# Designing a minibinder against a bacterial DUF488 domain-containing protein

Target, a DUF488 domain-containing protein: MKPIATIGVYGGTVETFLAALTAAGVGLLLDLRQRRGVRGPEYAWANSARLQHALAATGIEYRHVKGLAPTTELRELQYRADDLAGVGKRSRVTLAGAYAERYTREILDPFDLTTLVQDLPSDRATALFCVERDPQACHRALVAARLHSDHRLPITHLYPD

Starting binder: QKKSFAELFKEMSPEAQKRFFEIMKKIFKGDKASEKFAKEAEGLEGEERTDYLFEIYAGFFIAKVIRAHPELPPKERRRAAFAALRKALREAQ

A model of the two together, with the target as the first chain:
Amino acid sequence: MKPIATIGVYGGTVETFLAALTAAGVGLLLDLRQRRGVRGPEYAWANSARLQHALAATGIEYRHVKGLAPTTELRELQYRADDLAGVGKRSRVTLAGAYAERYTREILDPFDLTTLVQDLPSDRATALFCVERDPQACHRALVAARLHSDHRLPITHLYPD
Amino acid sequence: QKKSFAELFKEMSPEAQKRFFEIMKKIFKGDKASEKFAKEAEGLEGEERTDYLFEIYAGFFIAKVIRAHPELPPKERRRAAFAALRKALREAQ
């Protein structure tokens, strides 16, 4: 059995983030971001180079899965929905329906999840990662739901705080 | 909300911060990964170096404590790690 976790960045610190991963037995983190940087000093630890160093310090392997990242067009569709709702990326709690539908059709459906699952470790958990605190605000929840429904993998949503 | 460990650390005197790093160096003596990252911090200056070193040592320390308690449920392992880190910060003060 190949346990799946999800985790975000916002609301956390590097120490609470690493504690959540380590305590859940995570040994592999899959970075699902298109752009792997985070603006500002508060979450700079989640920038790709710093994140990889922090993960290596705890023995967690890192892999960027660009094929599951949203496109620039999809990201901007969600930013426009955020603007209309009066929220920002850090305060979003759910994805726009149009984003979820297009991500599923254009990114998730054609992606070869079967090969991804075959390559996952069975002796430790794998975490799906992006920055949003709530998994429902991020495409990682869509990926997790597909892994659960089609591949019967157990899912645990972790939080970085 | 309550202060993060990084915020607590930044509020400590420079002497207390130095003592915390000495505690961590002793705990991780001979650990090549921790020594590599500590050496990389020499290329940074001032508060940036101090913040980076805290991140690295906090991560190593938390992982060490969690892995020392494989018999506990995950949330209890986290509690143990946070309690131990808090104790280490207090001892440095």

Every structure and binding outcome here is a computed prediction, with no laboratory measurement behind it.

## Mutant 1: F5R

Q: Is F5R likely to harm binding?

A: No, it is predicted to help. In the binder's first helix, Phe5 rests against target Glu15 and hydrogen-bonds to it through the backbone. Arg5 keeps these contacts and adds a salt bridge to Glu15, a plausible source of the gain. Elsewhere, binder Glu55 meets target Trp45, while binder Arg78 loses its hydrogen bond to target Asp161. This mutant becomes the incumbent, the design that the next mutation builds on.

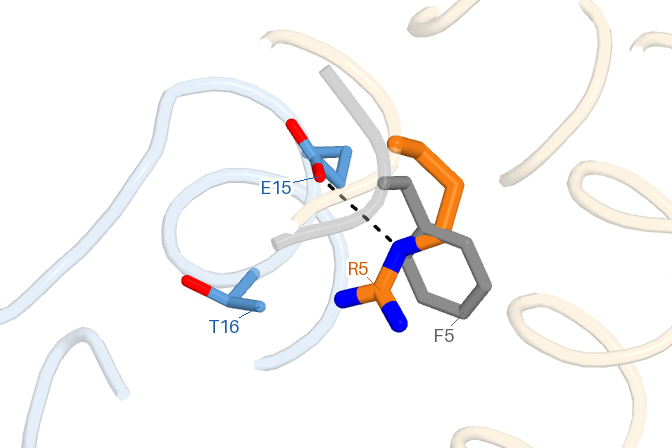
F5R beside target Glu15 and Thr16, with the old side chain gray, the new one orange and target residues blue. In every panel, a dashed line is a polar contact in that particular model; the text goes by what most predictions agree on, which may be fewer bonds.

## Mutant 2: G59H

Q: True or false: compared with the incumbent, G59H changes binding very little.

A: False; predicted binding deteriorates sharply. Binder Gly59, in helix 4, grazes target Leu18, Ala57 and Thr58. Histidine yields no reliable bound arrangement, suggesting that its ring has no room there. The incumbent stays.

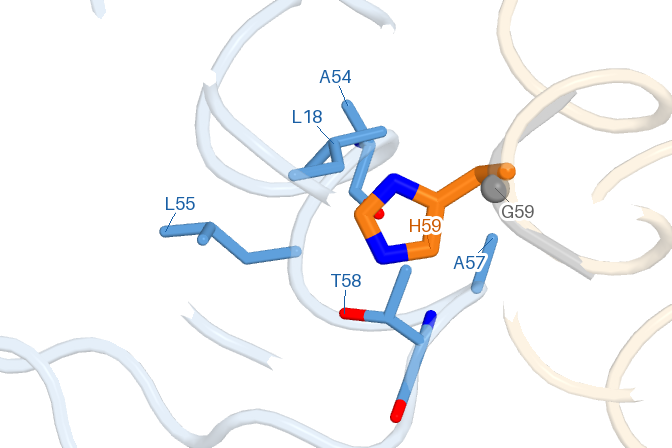
G59H laid onto the earlier design's pose, with target Leu18, Ala54, Leu55, Ala57 and Thr58.

## Mutant 3: A63I

Q: I'm worried A63I might wreck binding. Should I be?

A: Yes, binding is predicted to worsen greatly. Binder Ala63, also in helix 4, nestles against target Thr58. With isoleucine, the binder cannot be placed with confidence, perhaps because a branched side chain overfills a spot suited to a methyl group. The mutation is dropped.

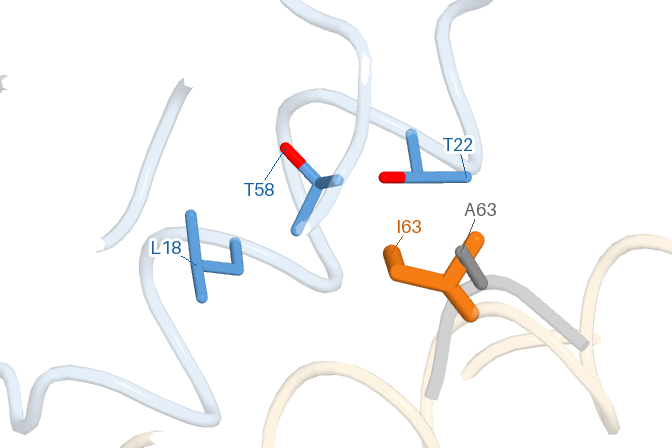
A63I with target Leu18, Thr22 and Thr58.

## Mutant 4: A33I

Q: Does A33I improve binding to the target?

A: Yes, according to the prediction. Binder Ala33, in helix 3, has no consistent target contact, whereas isoleucine just reaches target Ala56. Extra nonpolar contact may help, though so light a touch may not explain the whole gain. A33I is carried forward.

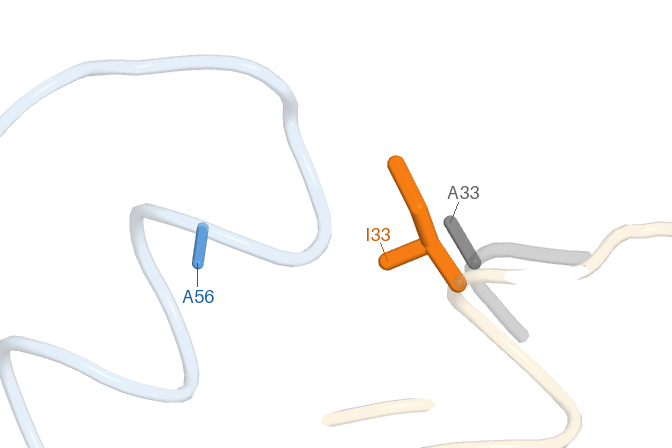
A33I with target Ala56.

## Mutant 5: Y52K

Q: Is Y52K likely to be harmful to binding?

A: Yes, the predicted harm is large. Binder Tyr52, in helix 4, lies against target His53, and so does lysine, so the contacts alone do not explain the loss. Possibly a flat aromatic ring suits the histidine better than a flexible, charged chain does. Tyr52 stays.

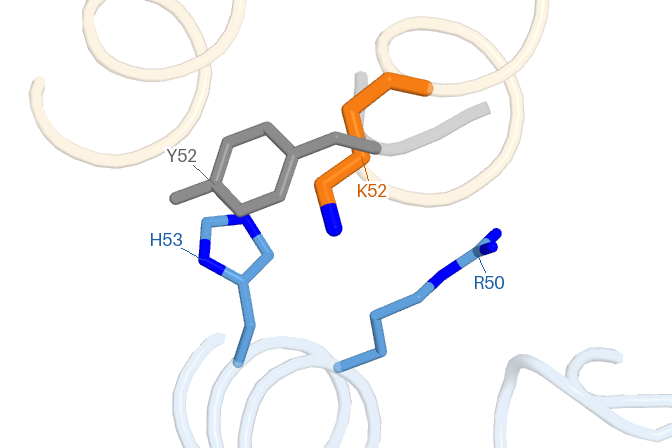
Y52K with target Arg50 and His53.

## Mutant 6: R5F and F54Y

Q: True or false: R5F and F54Y together make little difference to binding.

A: False; modelled binding improves. Restored binder Phe5 still touches target Glu15, but without the salt bridge or backbone hydrogen bond. In helix 4, binder Phe54 leans on target Val14; Tyr54 instead lies against Glu15 and hydrogen-bonds to it. Binder Ile62 also gains contact with Glu15, while binder Glu55 leaves Val14. The tyrosine hydroxyl may replace arginine as the carboxylate's partner, but neither mutation can be credited alone. Both enter the incumbent.

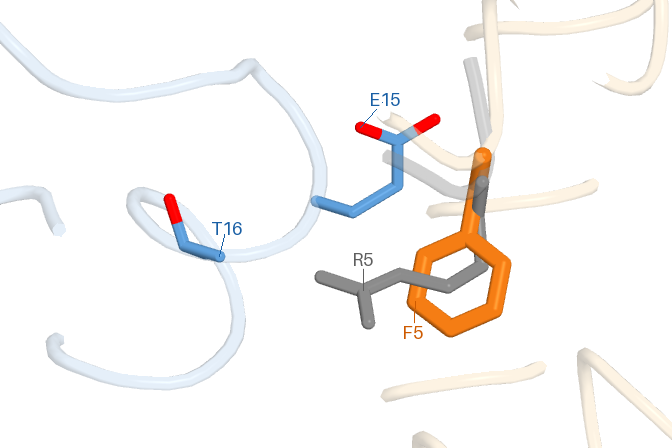
R5F with target Glu15 and Thr16.

## Mutant 7: I66P

Q: Should I worry that I66P might ruin binding?

A: Yes, binding is expected to be far worse. Binder Ile66, in helix 4, covers target Ala19, Thr22 and Ala23, and proline gives up that patch. Binder Arg67 loses its hydrogen bond to target Thr58, and binder Pro74 and Arg77 let go of Ala23, although binder Phe82 reaches target Glu15. Proline probably distorts the helix as well as removing packing. The incumbent stands.

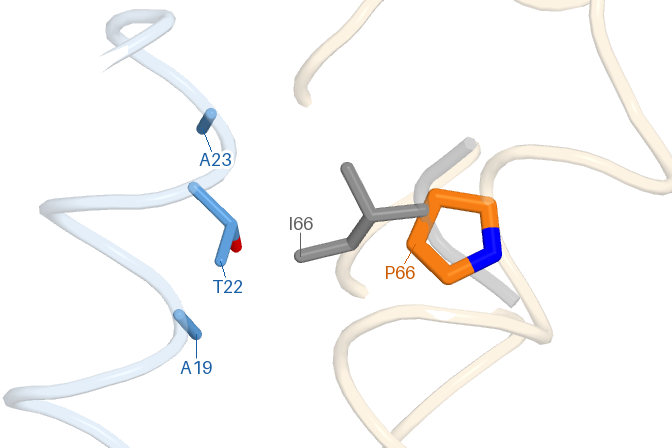
I66P with target Ala19, Thr22 and Ala23.

## Mutant 8: F60A

Q: Does F60A improve binding?

A: Yes, computed binding is better. Binder Phe60, in helix 4, sits against target Ala57, and alanine keeps that contact. Binder Tyr52 gains a hydrogen bond to target His53, and binder Glu55 returns to target Val14. Removing the bulky ring may let the helix settle more snugly. This is the new incumbent.

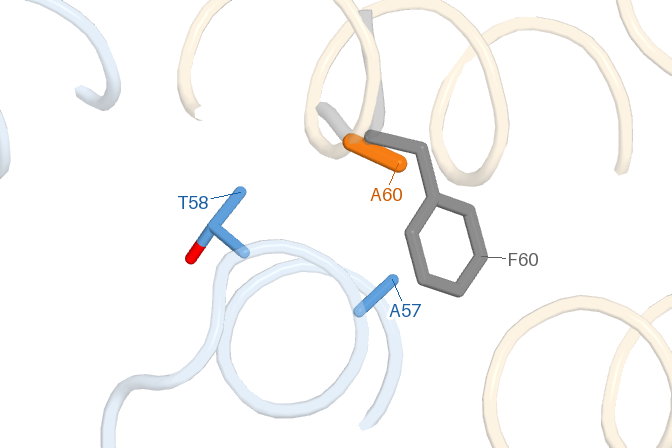
F60A with target Ala57 and Thr58.

## Mutant 9: I56W and A63Q

Q: Are I56W and A63Q together likely to harm binding?

A: Yes, severe harm is predicted. In helix 4, binder Ile56 contacts target His53 and Ala57, and binder Ala63 contacts target Thr58. Enlarging both leaves no dependable model of the complex. Crowding is plausible, particularly given A63I, but the blame cannot be divided. Neither is kept.

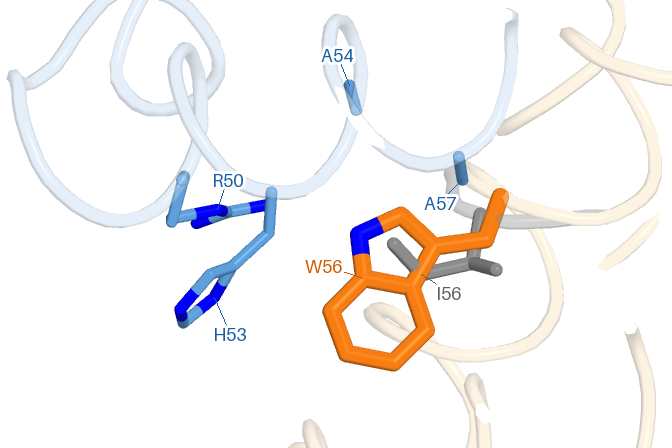
I56W with target Arg50, His53, Ala54 and Ala57.

## Mutant 10: Y52F

Q: True or false: Y52F binds much like the incumbent.

A: True, as modelled. Binder Phe52 stays against target His53 but cannot make tyrosine's hydrogen bond. Binder Phe37 picks up target Ala57, while binder Glu55 loses target Val14 and Trp45. Taken with Y52K, this suggests that the ring matters more than the hydroxyl. The incumbent keeps Tyr52.

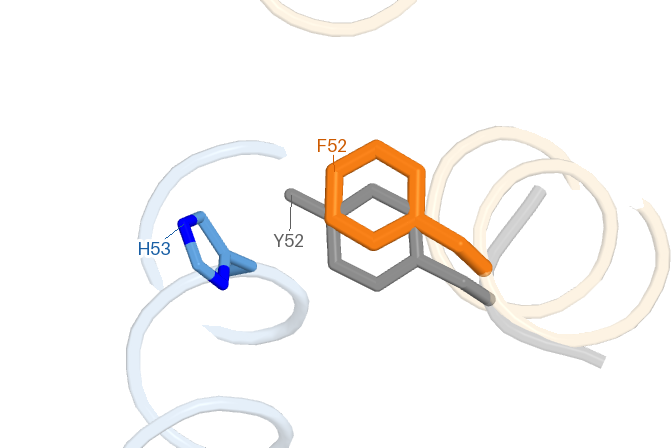
Y52F with target His53.

## Mutant 11: A6K

Q: I'm worried A6K might spoil binding. Should I be?

A: No, it seems to leave predicted binding alone. Binder Ala6, in helix 1, hydrogen-bonds to target Glu15 through its backbone, and lysine does too, which may explain the tolerance. The new positive charge lies near target Arg50 without evident net cost. A6K is not adopted.

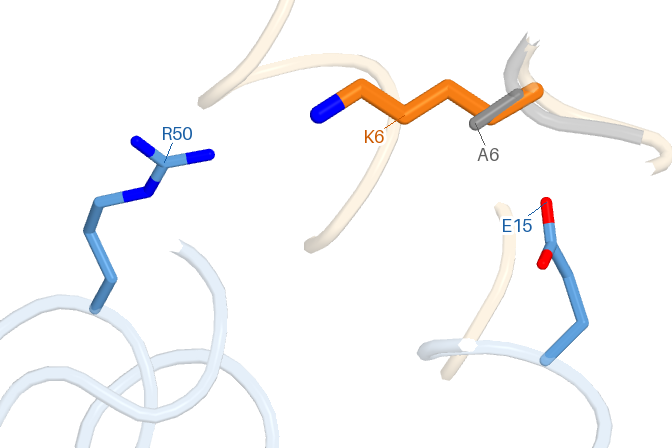
A6K with target Glu15 and Arg50.

## Mutant 12: E35G and D51S

Q: Do E35G and D51S improve binding?

A: No, the pair is predicted to be roughly neutral. Binder position 35, in helix 3, makes no lasting target contact either way, and position 51, in helix 4, only brushes target Arg50 before and after. Both appear peripheral. Binder Phe37 and Glu40 gain contact with target Ala57 and His53, respectively, to no clear benefit. The incumbent is unchanged.

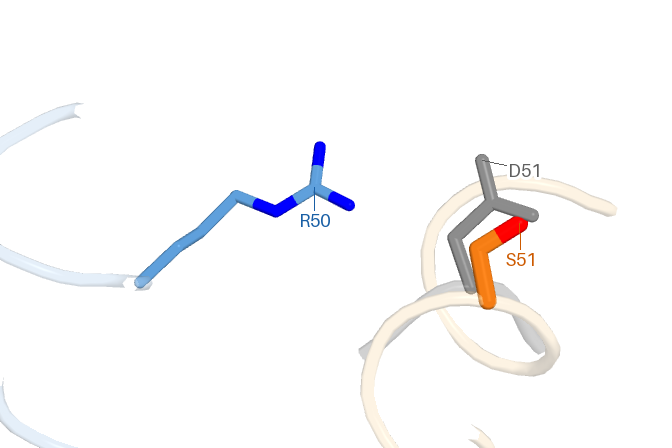
D51S with target Arg50.

## Mutant 13: A63N

Q: Is A63N likely to damage binding?

A: Yes, predicted binding falls steeply. Binder Asn63 keeps alanine's contact with target Thr58, hydrogen-bonds to its backbone and reaches target Thr22. However, binder Arg67 loses that same hydrogen bond and its Thr22 contact, and binder Ala60 leaves target Ala57. As with isoleucine, size is the likely problem. Ala63 stays.

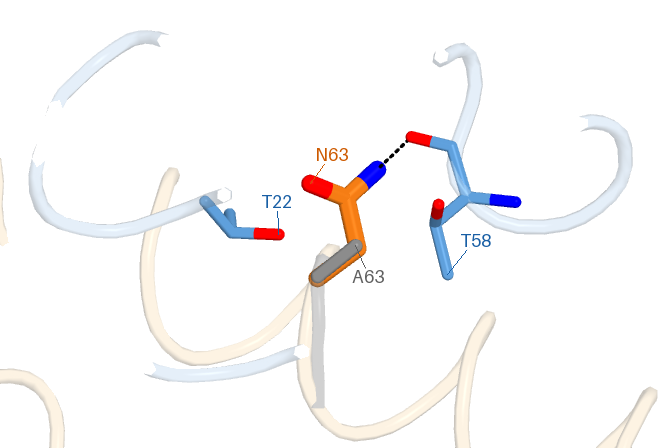
A63N with target Thr22 and Thr58.

## Mutant 14: G59S

Q: True or false: G59S changes binding very little.

A: True, in the prediction. Binder Gly59 skims target Leu18 and Thr58, whereas serine rests on target Ala54. Binder Phe37 gains target Ala57, but binder Tyr52 loses its hydrogen bond and binder Glu55 its packing. The site apparently accommodates a small side chain, though not histidine. The incumbent retains Gly59.

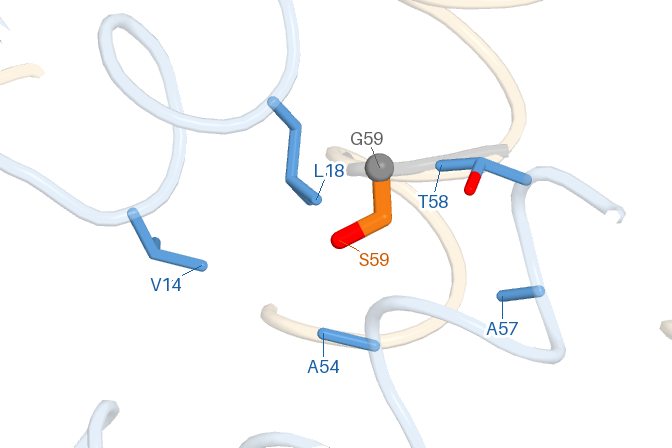
G59S with target Val14, Leu18, Ala54, Ala57 and Thr58.

## Mutant 15: I66F

Q: Should I fear that I66F will wreck binding?

A: No, expected binding is about the same. Binder Phe66 holds target Thr22 and Ala23 but not Ala19. Binder Arg67 loses Thr22, and both it and binder Arg77 lose hydrogen bonds to the target backbone. Unlike proline, phenylalanine offers nonpolar bulk compatible with a helix, which may suffice. Ile66 remains.

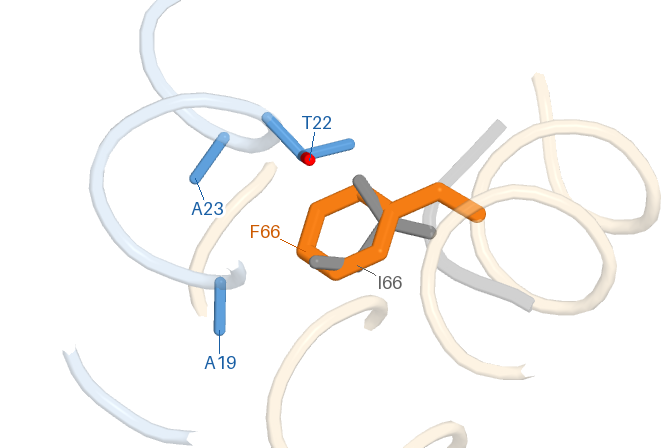
I66F with target Ala19, Thr22 and Ala23.

## Mutant 16: I56V

Q: Does I56V improve binding to the target?

A: No, it is computed to be roughly neutral. Binder Val56 preserves isoleucine's contacts with target His53 and Ala57, so the shorter hydrophobic side chain seems adequate. Binder Phe37 shifts from target His53 and Ala56 to Ala57, and binder Tyr52 loses its hydrogen bond. The incumbent holds.

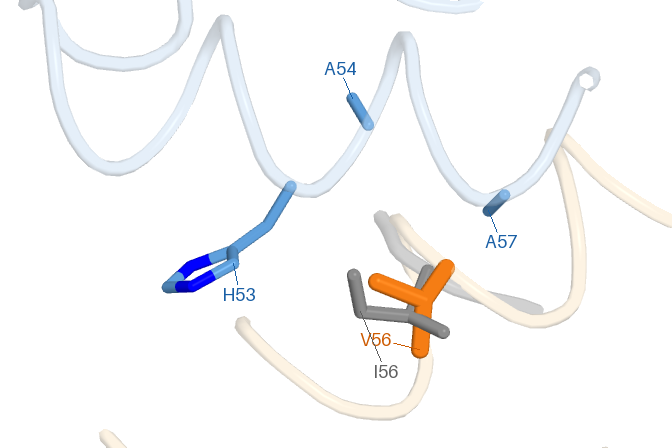
I56V with target His53, Ala54 and Ala57.

## The best design

Mutant 8 is the best overall. It differs from the start by A33I, F54Y and F60A, and is predicted to bind far better, with a confidently modelled interface.

Final binder: QKKSFAELFKEMSPEAQKRFFEIMKKIFKGDKISEKFAKEAEGLEGEERTDYLYEIYAGAFIAKVIRAHPELPPKERRRAAFAALRKALREAQ

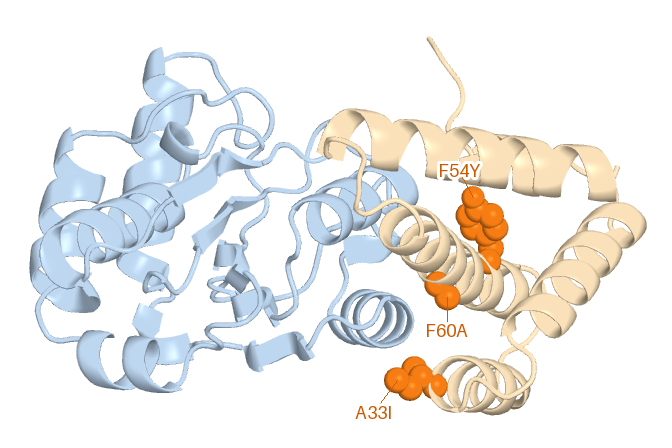
The final complex, with the target pale blue, the binder pale orange and the side chains changed by A33I, F54Y and F60A as orange spheres.

## What this target wants

The predictions favor a binder whose helix 4 fits closely against the target's helices. Near target Ala57 and Thr58, that means small binder residues: glycine or serine at 59, and alanine at 60 and 63.

Larger hydrophobic side chains are favored on either side: an aromatic ring at binder position 52 and isoleucine or valine at 56 against target His53, and isoleucine or phenylalanine at 66 against target Thr22 and Ala23. Binder Ile33 and Phe37 extend the interface to target Ala56, while helix 5 covers target Ala19 and Ala23.

Among polar contacts, the best model pairs target Glu15 with binder Tyr54 and the backbone of binder Ala6, and target Arg50 with binder Glu55.

The predictions disfavor histidine at binder position 59, lysine at 52, proline at 66 and every enlargement tried at 63, even one that makes a hydrogen bond of its own.